# Designing a nanobody against a Salinisphaera cytoplasmic protein

The site on this cytoplasmic protein from Salinisphaera mixes aromatic and aliphatic side chains with acids and other polar groups, many of them in loops. A binder has to cover the greasy parts while replacing the hydrogen bonds that polar groups lose when water is pushed aside.

Target sequence, possibly one domain of the protein: MSGHRPVRRAARRGPADIGLPTLHRLHAMTTHHREQILRSRVLGCFVCLIRFDVNAIDTWWDPDDHGIGQTATCPYCGLDTVIGDAMGVELTDDLLSALEDYLFWRIES

Starting nanobody (VHH, 121 residues): QVQLQESGGGLVQAGGSLRLSCTYSGQIENIIQLGWFRQAPGKERETVATIVVSIDKTQYADAVKGRFTISRDNAKDTVYLEMNSLKPEDTAVYYCASRDGPPGSWVFRNWGQGTQVTVSS

Predicted complex (target, then binder):
């Protein structure tokens, strides 16, 4: 698992450069994040490894008391795997890949 | 609720091959991801391979890349794990599991009972 014990080696390998606290925070923000998604200029799906803008979001999960979905889903794969740059990150290929790897290892019952 | 049933485990010599099958039934329209997991004696359960149902995107643990293949047969509601070039280190109980959405999309909630794979040297 990258990030919990950073390795200072050759530059250019992205996952080792992104810390576990950042990945943990981003994962926690992948639900009920409508406000951050609507404020974002760039969105990304960390499963499809693609970027898009808010106009591409079609389906939202987790409706509030007024029936308004609070969790964006990816327009390509349909999963709750969308993050946005308003969450305080740059949506690079390295970031998206690191988040995908992070979640692969945290599948729990 | 989703029910999962694994089959295909057994004893095999190192370098051999096995194909595991997992049939899913019940409320399967809610499944967004399927996976194979394994647990060796005295170790924590670990992810082996996953597949995203909508686009058939796969991921693999580093230890199995190039040797194992996850795939689905949509007509039979079955997910497979084809295991080649088996090593004694692959010895474990293998579990099939599914992740549903929404709600509960954050965890694999439905699990089979497991099938034993033993790789002898």
């Amino acid at each position: 698992m990258s990030g919990h014990r950073p390795v200072r080696r050759a530059a250019r390998r992205g996952p080792a450069d992104i810390g576990l606290p950042t990945l943990h925070r981003l994962h926690a923000m992948t639900t009920h994040h409508r406000e951050q998604i609507l404020r974002s200029r760039v969105l990304g799906c960390f499963v499809c490894l693609i970027r898009f803008d808010v106009n591409a979001i079609d389906t939202w999960w987790d409706p509030d008391d007024h029936g308004i979905g609070q969790t964006a889903t990816c327009p390509y794969c349909g999963l709750d795997t969308v993050i946005g740059d308003a969450m305080g990150v740059e949506l690079t290929d390295d970031l998206l890949s690191a988040l995908e790897d992070y979640l692969f290892w945290r599948i729990e019952s | 609720q989703v029910q999962l049933q694994e089959s295909g485990g057994g004893l095999v010599q190192a370098g051999g091959s096995l194909r595991l099958s997992c049939t899913y039934s019940g409320q399967i329209e809610n499944i967004i991801q399927l996976g194979w997991f394994r647990q060796a004696p005295g170790k924590e359960r670990e992810t082996v391979a996953t597949i995203v149902v909508s686009i058939d995107k796969t991921q693999y643990a580093d230890a199995v890349k190039g040797r194992f293949t996850i795939s689905r047969d949509n007509a039979k509601d079955t997910v497979y794990l084809e295991m080649n070039s088996l090593k004694p280190e692959d010895t474990a109980v293998y579990y099939c599991a599914s992740r549903d959405g929404p709600p509960g999309s954050w965890v694999f909630r439905n699990w089979g009972q497991g099938t034993q794979v033993t790789v002898s040297s």

All structures and outcomes here are computed predictions, and real binding may differ. Numbering is sequential along each chain, with no antibody scheme applied, and every mutation is in the binder. Each mutant is built from and compared with the incumbent, the best design so far.

## 1. W106Q

W106, in CDR3, rests against target H27. With glutamine there, predicted affinity is about level, so the starting design remains the incumbent.

Q106 contacts target T31 and hydrogen-bonds to target D80, with a backbone hydrogen bond to target R106. These polar contacts plausibly just repay the loss of the ring.

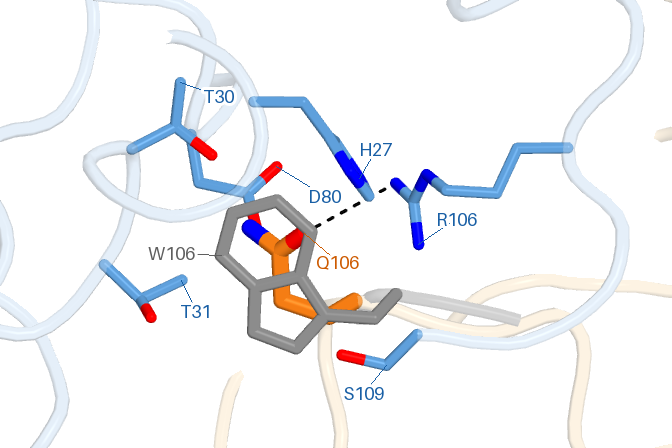
W106Q near target H27, T31, D80 and R106, with the old side chain gray, the new one orange and target residues blue. In every panel, a dashed line is a polar contact in that particular model; the discussion ignores those that don't recur across predictions.

## 2. K57M and W106L

K57, in CDR2, lies against target V47, hydrogen-bonds to its backbone and forms a salt bridge with target E100, while W106 touches target H27. Predicted binding after both mutations is sharply reduced, and the pair is dropped.

The mutant cannot be placed reliably on the target. Methionine lacks lysine's charged amine, which makes it a suspect, but the two effects cannot be separated.

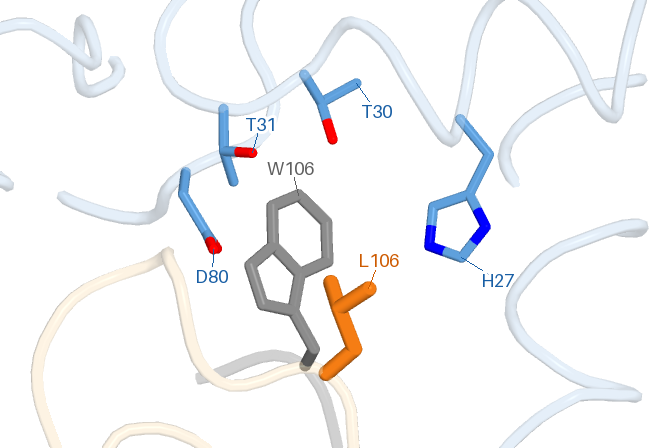
W106L, with the mutant laid onto the earlier design's pose, near target H27, T30, T31 and D80.

## 3. I55R

I55, in CDR2, leans on target Y76 and C77. In silico, arginine here should lower affinity, so isoleucine stays.

R55 bonds to the backbone of target V47 and pairs with target E100, both partners of binder K57. The pose shifts: K57 loses target V47, and binder T47 loses its packing against target F104. Binder Q59 and W106 pick up target W105 and F104 respectively, but the arginine seems to compete for a job lysine already does.

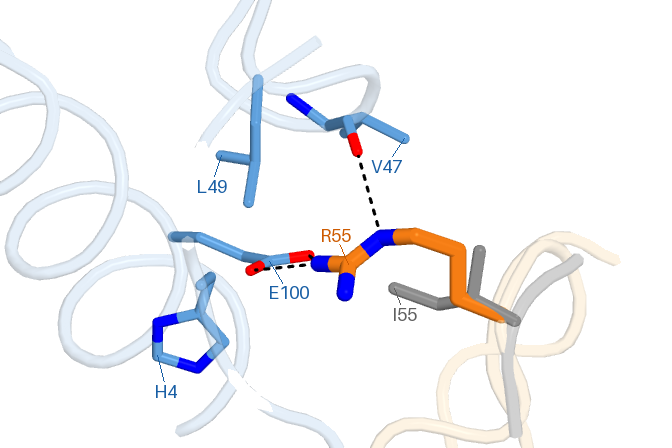
I55R, with the old binder laid onto the new pose, near target V47, L49 and E100.

## 4. K57P

This mutation replaces only the lysine that links target V47 and E100. It yields a far looser binder in the model and is discarded.

No dependable pose emerges. Proline can supply neither the hydrogen bond nor the salt bridge, and it may also distort the CDR2 backbone.

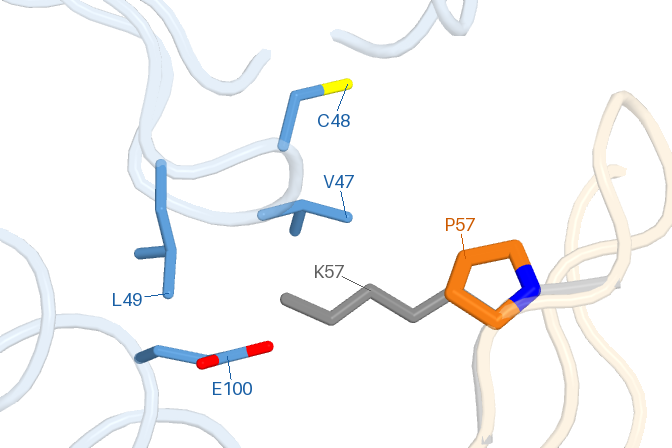
K57P, with the mutant laid onto the earlier design's pose, near target V47, C48, L49 and E100.

## 5. S105I

S105, in CDR3, only grazes target D80. Isoleucine brings a loss of predicted affinity, and serine is kept.

I105 is just as marginal a contact, while binder S54 gains packing against target C77 and binder G104 a backbone hydrogen bond to target D80. These contacts do not explain the loss, though a bulky hydrophobe may be poorly suited beside an acid.

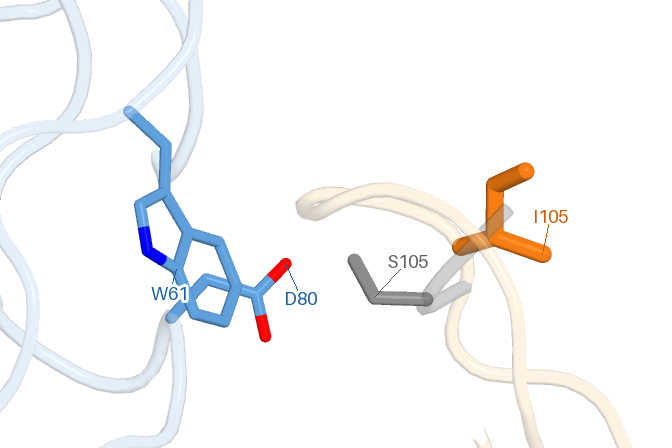
S105I near target W61 and D80.

## 6. I32P and F108Y

I32, in CDR1, sits against target W61 and L79, and F108, in CDR3, shares a backbone-to-backbone hydrogen bond with target E108. Modelled binding improves after this pair, and the double mutant becomes the incumbent.

P32 merely brushes target L79, Y108 only skims target R106 and I107, and binder K57 loses its packing against target V47. Nothing in these contacts accounts for the gain, and neither mutation can be credited alone.

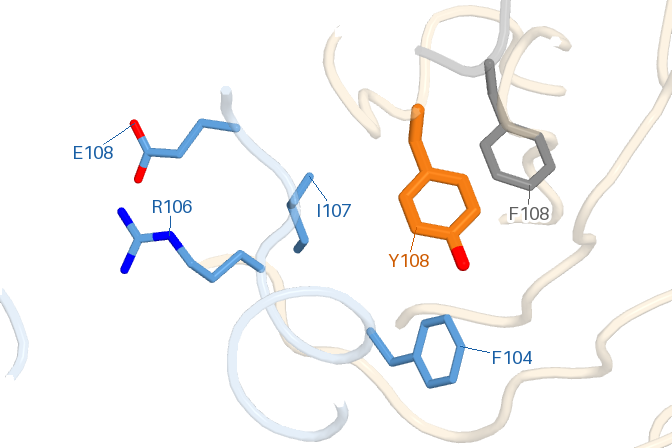
F108Y near target F104, R106, I107 and E108.

## 7. W106I

In the new incumbent, W106 touches target H27, L79, D80 and T81 and hydrogen-bonds to that aspartate. By computation, isoleucine should leave affinity about the same, so it is not adopted.

I106 keeps only target H27, while binder I55 gains contact with target Y76. The tryptophan's broad footprint may be worth less than it looks.

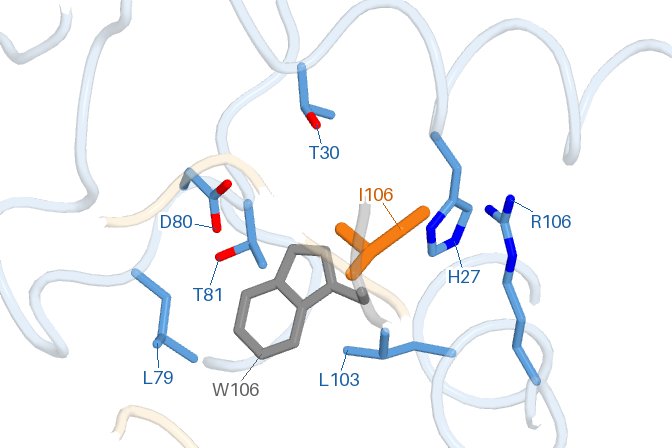
W106I near target H27, L79, D80 and T81.

## 8. V107L

V107, in CDR3, contacts S109 at the end of the target chain. Leucine yields a binder predicted to match the incumbent, and valine stays.

L107 reaches target E108 as well as S109. Extra hydrocarbon against such a polar tail probably earns little.

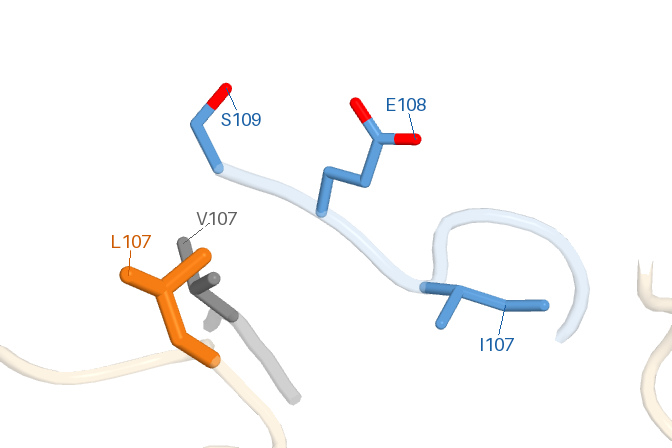
V107L near target I107, E108 and S109.

## 9. W106Q

The mutation from mutant 1 now appears alongside P32 and Y108, where W106 contacts target H27, L79, D80 and T81. The result is a gain in predicted affinity, and Q106 joins the incumbent.

Glutamine hydrogen-bonds to target H27, T30 and the backbone of D80, and fits against target H27 and L103. Binder V107 also gains target R106. An amide can both donate and accept hydrogen bonds, which suits this polar patch. Its partners differ from those in mutant 1, so the benefit appears to depend on how the rest of the binder positions it.

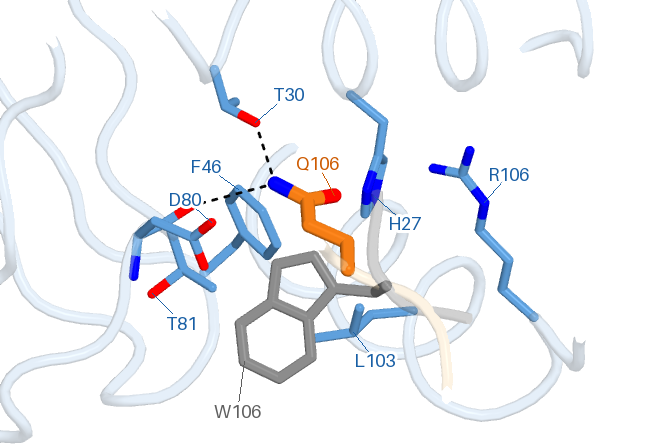
W106Q near target H27, T30, D80 and L103.

## 10. P32L

P32 by now rests against target L79. With leucine in its place, computed binding improves, and L32 is carried forward.

L32 covers both target W61 and L79, as the original isoleucine does in the starting design. Binder A61 gains target W105, while binder V107 loses target R106. A longer aliphatic chain likely buries this hydrophobic pair better than proline does. That hints that proline is not the source of the gain in mutant 6, though F108Y is never tested alone.

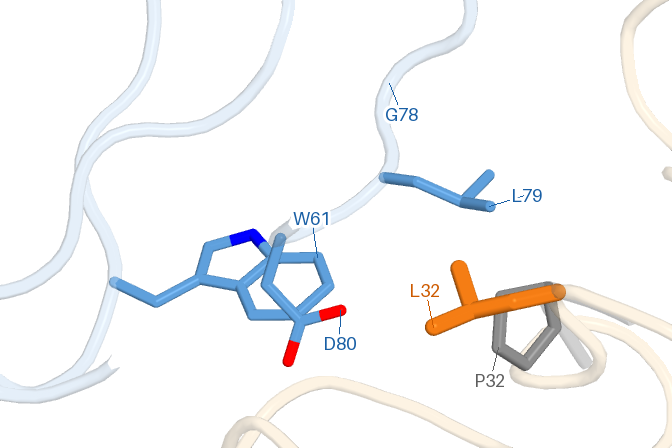
P32L near target W61, G78, L79 and D80.

## 11. V107N

V107 now lies along target E108 and S109. In silico, asparagine should not appreciably alter affinity, and the incumbent stands.

N107 keeps target E108 and trades target S109 for a hydrogen bond to target R106. With valine, leucine and asparagine all comparable, the position looks tolerant.

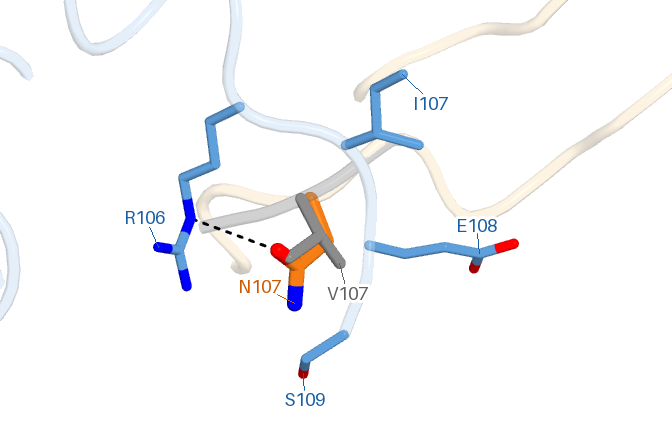
V107N near target R106, I107, E108 and S109.

## 12. G104H

G104, in CDR3, makes only glancing contact with target W61, D62 and D80. Histidine yields an equivalent binder in the model and is not retained.

H104 meets target T30, T31 and D80, hydrogen-bonds to the last, and makes a backbone hydrogen bond to target D62. Binder Q106 adds a bond to the backbone of target H27. The cost of stripping water from these polar groups may cancel what the new bonds provide.

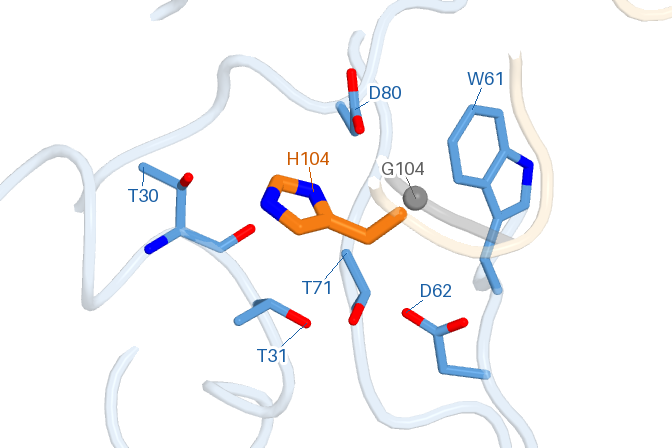
G104H near target T30, T31, D62 and D80.

## 13. S54R

S54, in CDR2, hydrogen-bonds to the backbone of target C77. Arginine leaves predicted affinity near parity, so serine remains.

R54 lies against target C77 without that bond. Binder L32 gains target G78, and binder R99 and Q106 gain target L103. However, binder Q33 loses target L79, and R99 loses its salt bridge with target D80. The exchanges seem to balance.

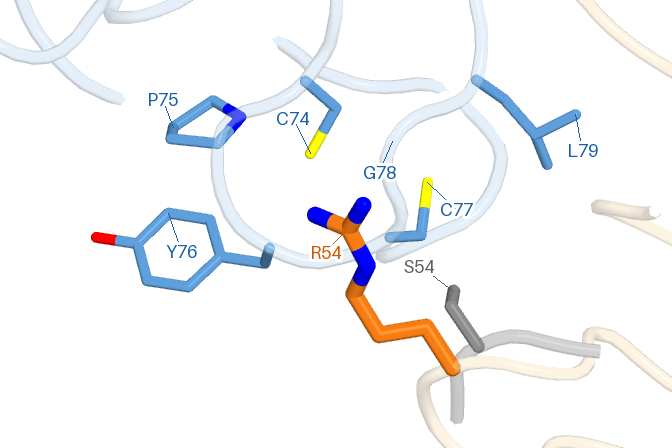
S54R near target Y76, C77, G78 and L79.

## 14. T50I

T50, in CDR2, sits against target F104. Expected binding is reduced after the change to isoleucine, and threonine is kept.

I50 touches the same phenylalanine, and binder G104 gains a backbone hydrogen bond to target D62, so the contacts offer no clear cause. The larger side chain may crowd the ring, or the threonine hydroxyl may matter within the binder.

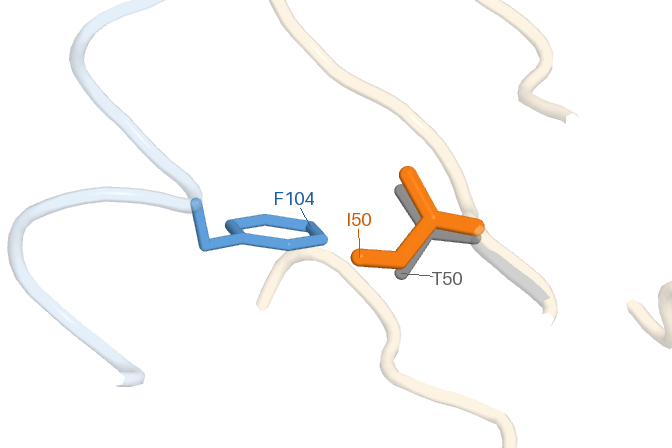
T50I beside target F104.

## 15. K57R and P102S

K57 bonds to the backbone of target V47 and pairs with target E100, while P102, in CDR3, rests on target W61. Together these mutations are computed to lower affinity, and neither is kept.

R57 preserves lysine's polar interactions and adds packing against target V47 and L49, and binder Q106 gains contact with target D80. S102 has no lasting contact with the target. Uncovering target W61 is a plausible cause, but a cost from arginine cannot be excluded.

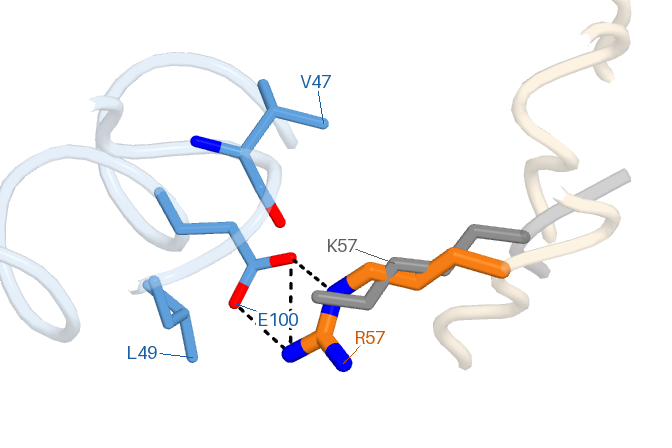
K57R near target V47, L49 and E100.

## 16. S105A

S105 is still at the fringe of target D80. Alanine yields a binder expected to be on a par with the incumbent, which stays in place.

A105 makes a backbone hydrogen bond to target D80. Read alongside S105I, this suggests that small size matters more here than the hydroxyl.

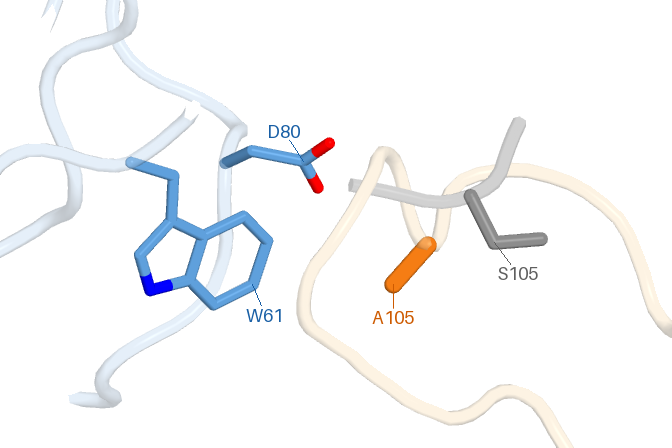
S105A near target W61 and D80.

## The resulting design

The best design is mutant 10, which differs from the start by I32L, W106Q and F108Y. It is predicted to bind far better than the starting nanobody, and its interface is modelled with confidence.

Final sequence: QVQLQESGGGLVQAGGSLRLSCTYSGQIENILQLGWFRQAPGKERETVATIVVSIDKTQYADAVKGRFTISRDNAKDTVYLEMNSLKPEDTAVYYCASRDGPPGSQVYRNWGQGTQVTVSS

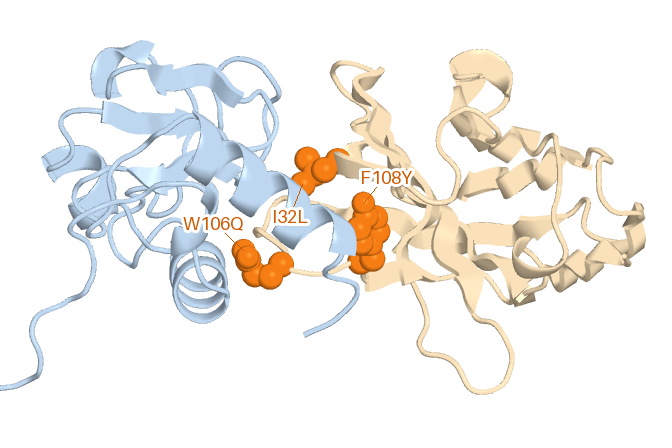
The whole final complex, with the target pale blue, the binder pale orange and the side chains that differ from the start as orange spheres.

## What this target wants

The predictions favor nonpolar cover for the target's hydrophobic loop residues. Binder L32 spans target W61 and L79, backed by binder P102 on the tryptophan and V52 on the leucine. Binder T47, T50, Q59 and A61 surround target F104, and framework residues F37, R45 and W111 meet target I107. Of those two groups only position 50 is probed, and it prefers threonine to isoleucine.

At the polar patches, the predictions favor well-placed partners: lysine at binder position 57 for target E100 and the V47 backbone, and glutamine at 106 for target H27 and T30, in a background carrying Y108. Binder R99 pairs with target D80, although mutant 13 gives up that bridge at no net predicted cost. Binder positions 54, 104 and 107 tolerate the replacements tried, but new contacts there bring no predicted gain.

In the binder, the predictions argue against proline at 57, a competing arginine at 55, and isoleucine in place of the smaller residues at 50 and 105. Other replacements of K57, and the loss of P102, also look risky, though that evidence comes only from double mutants.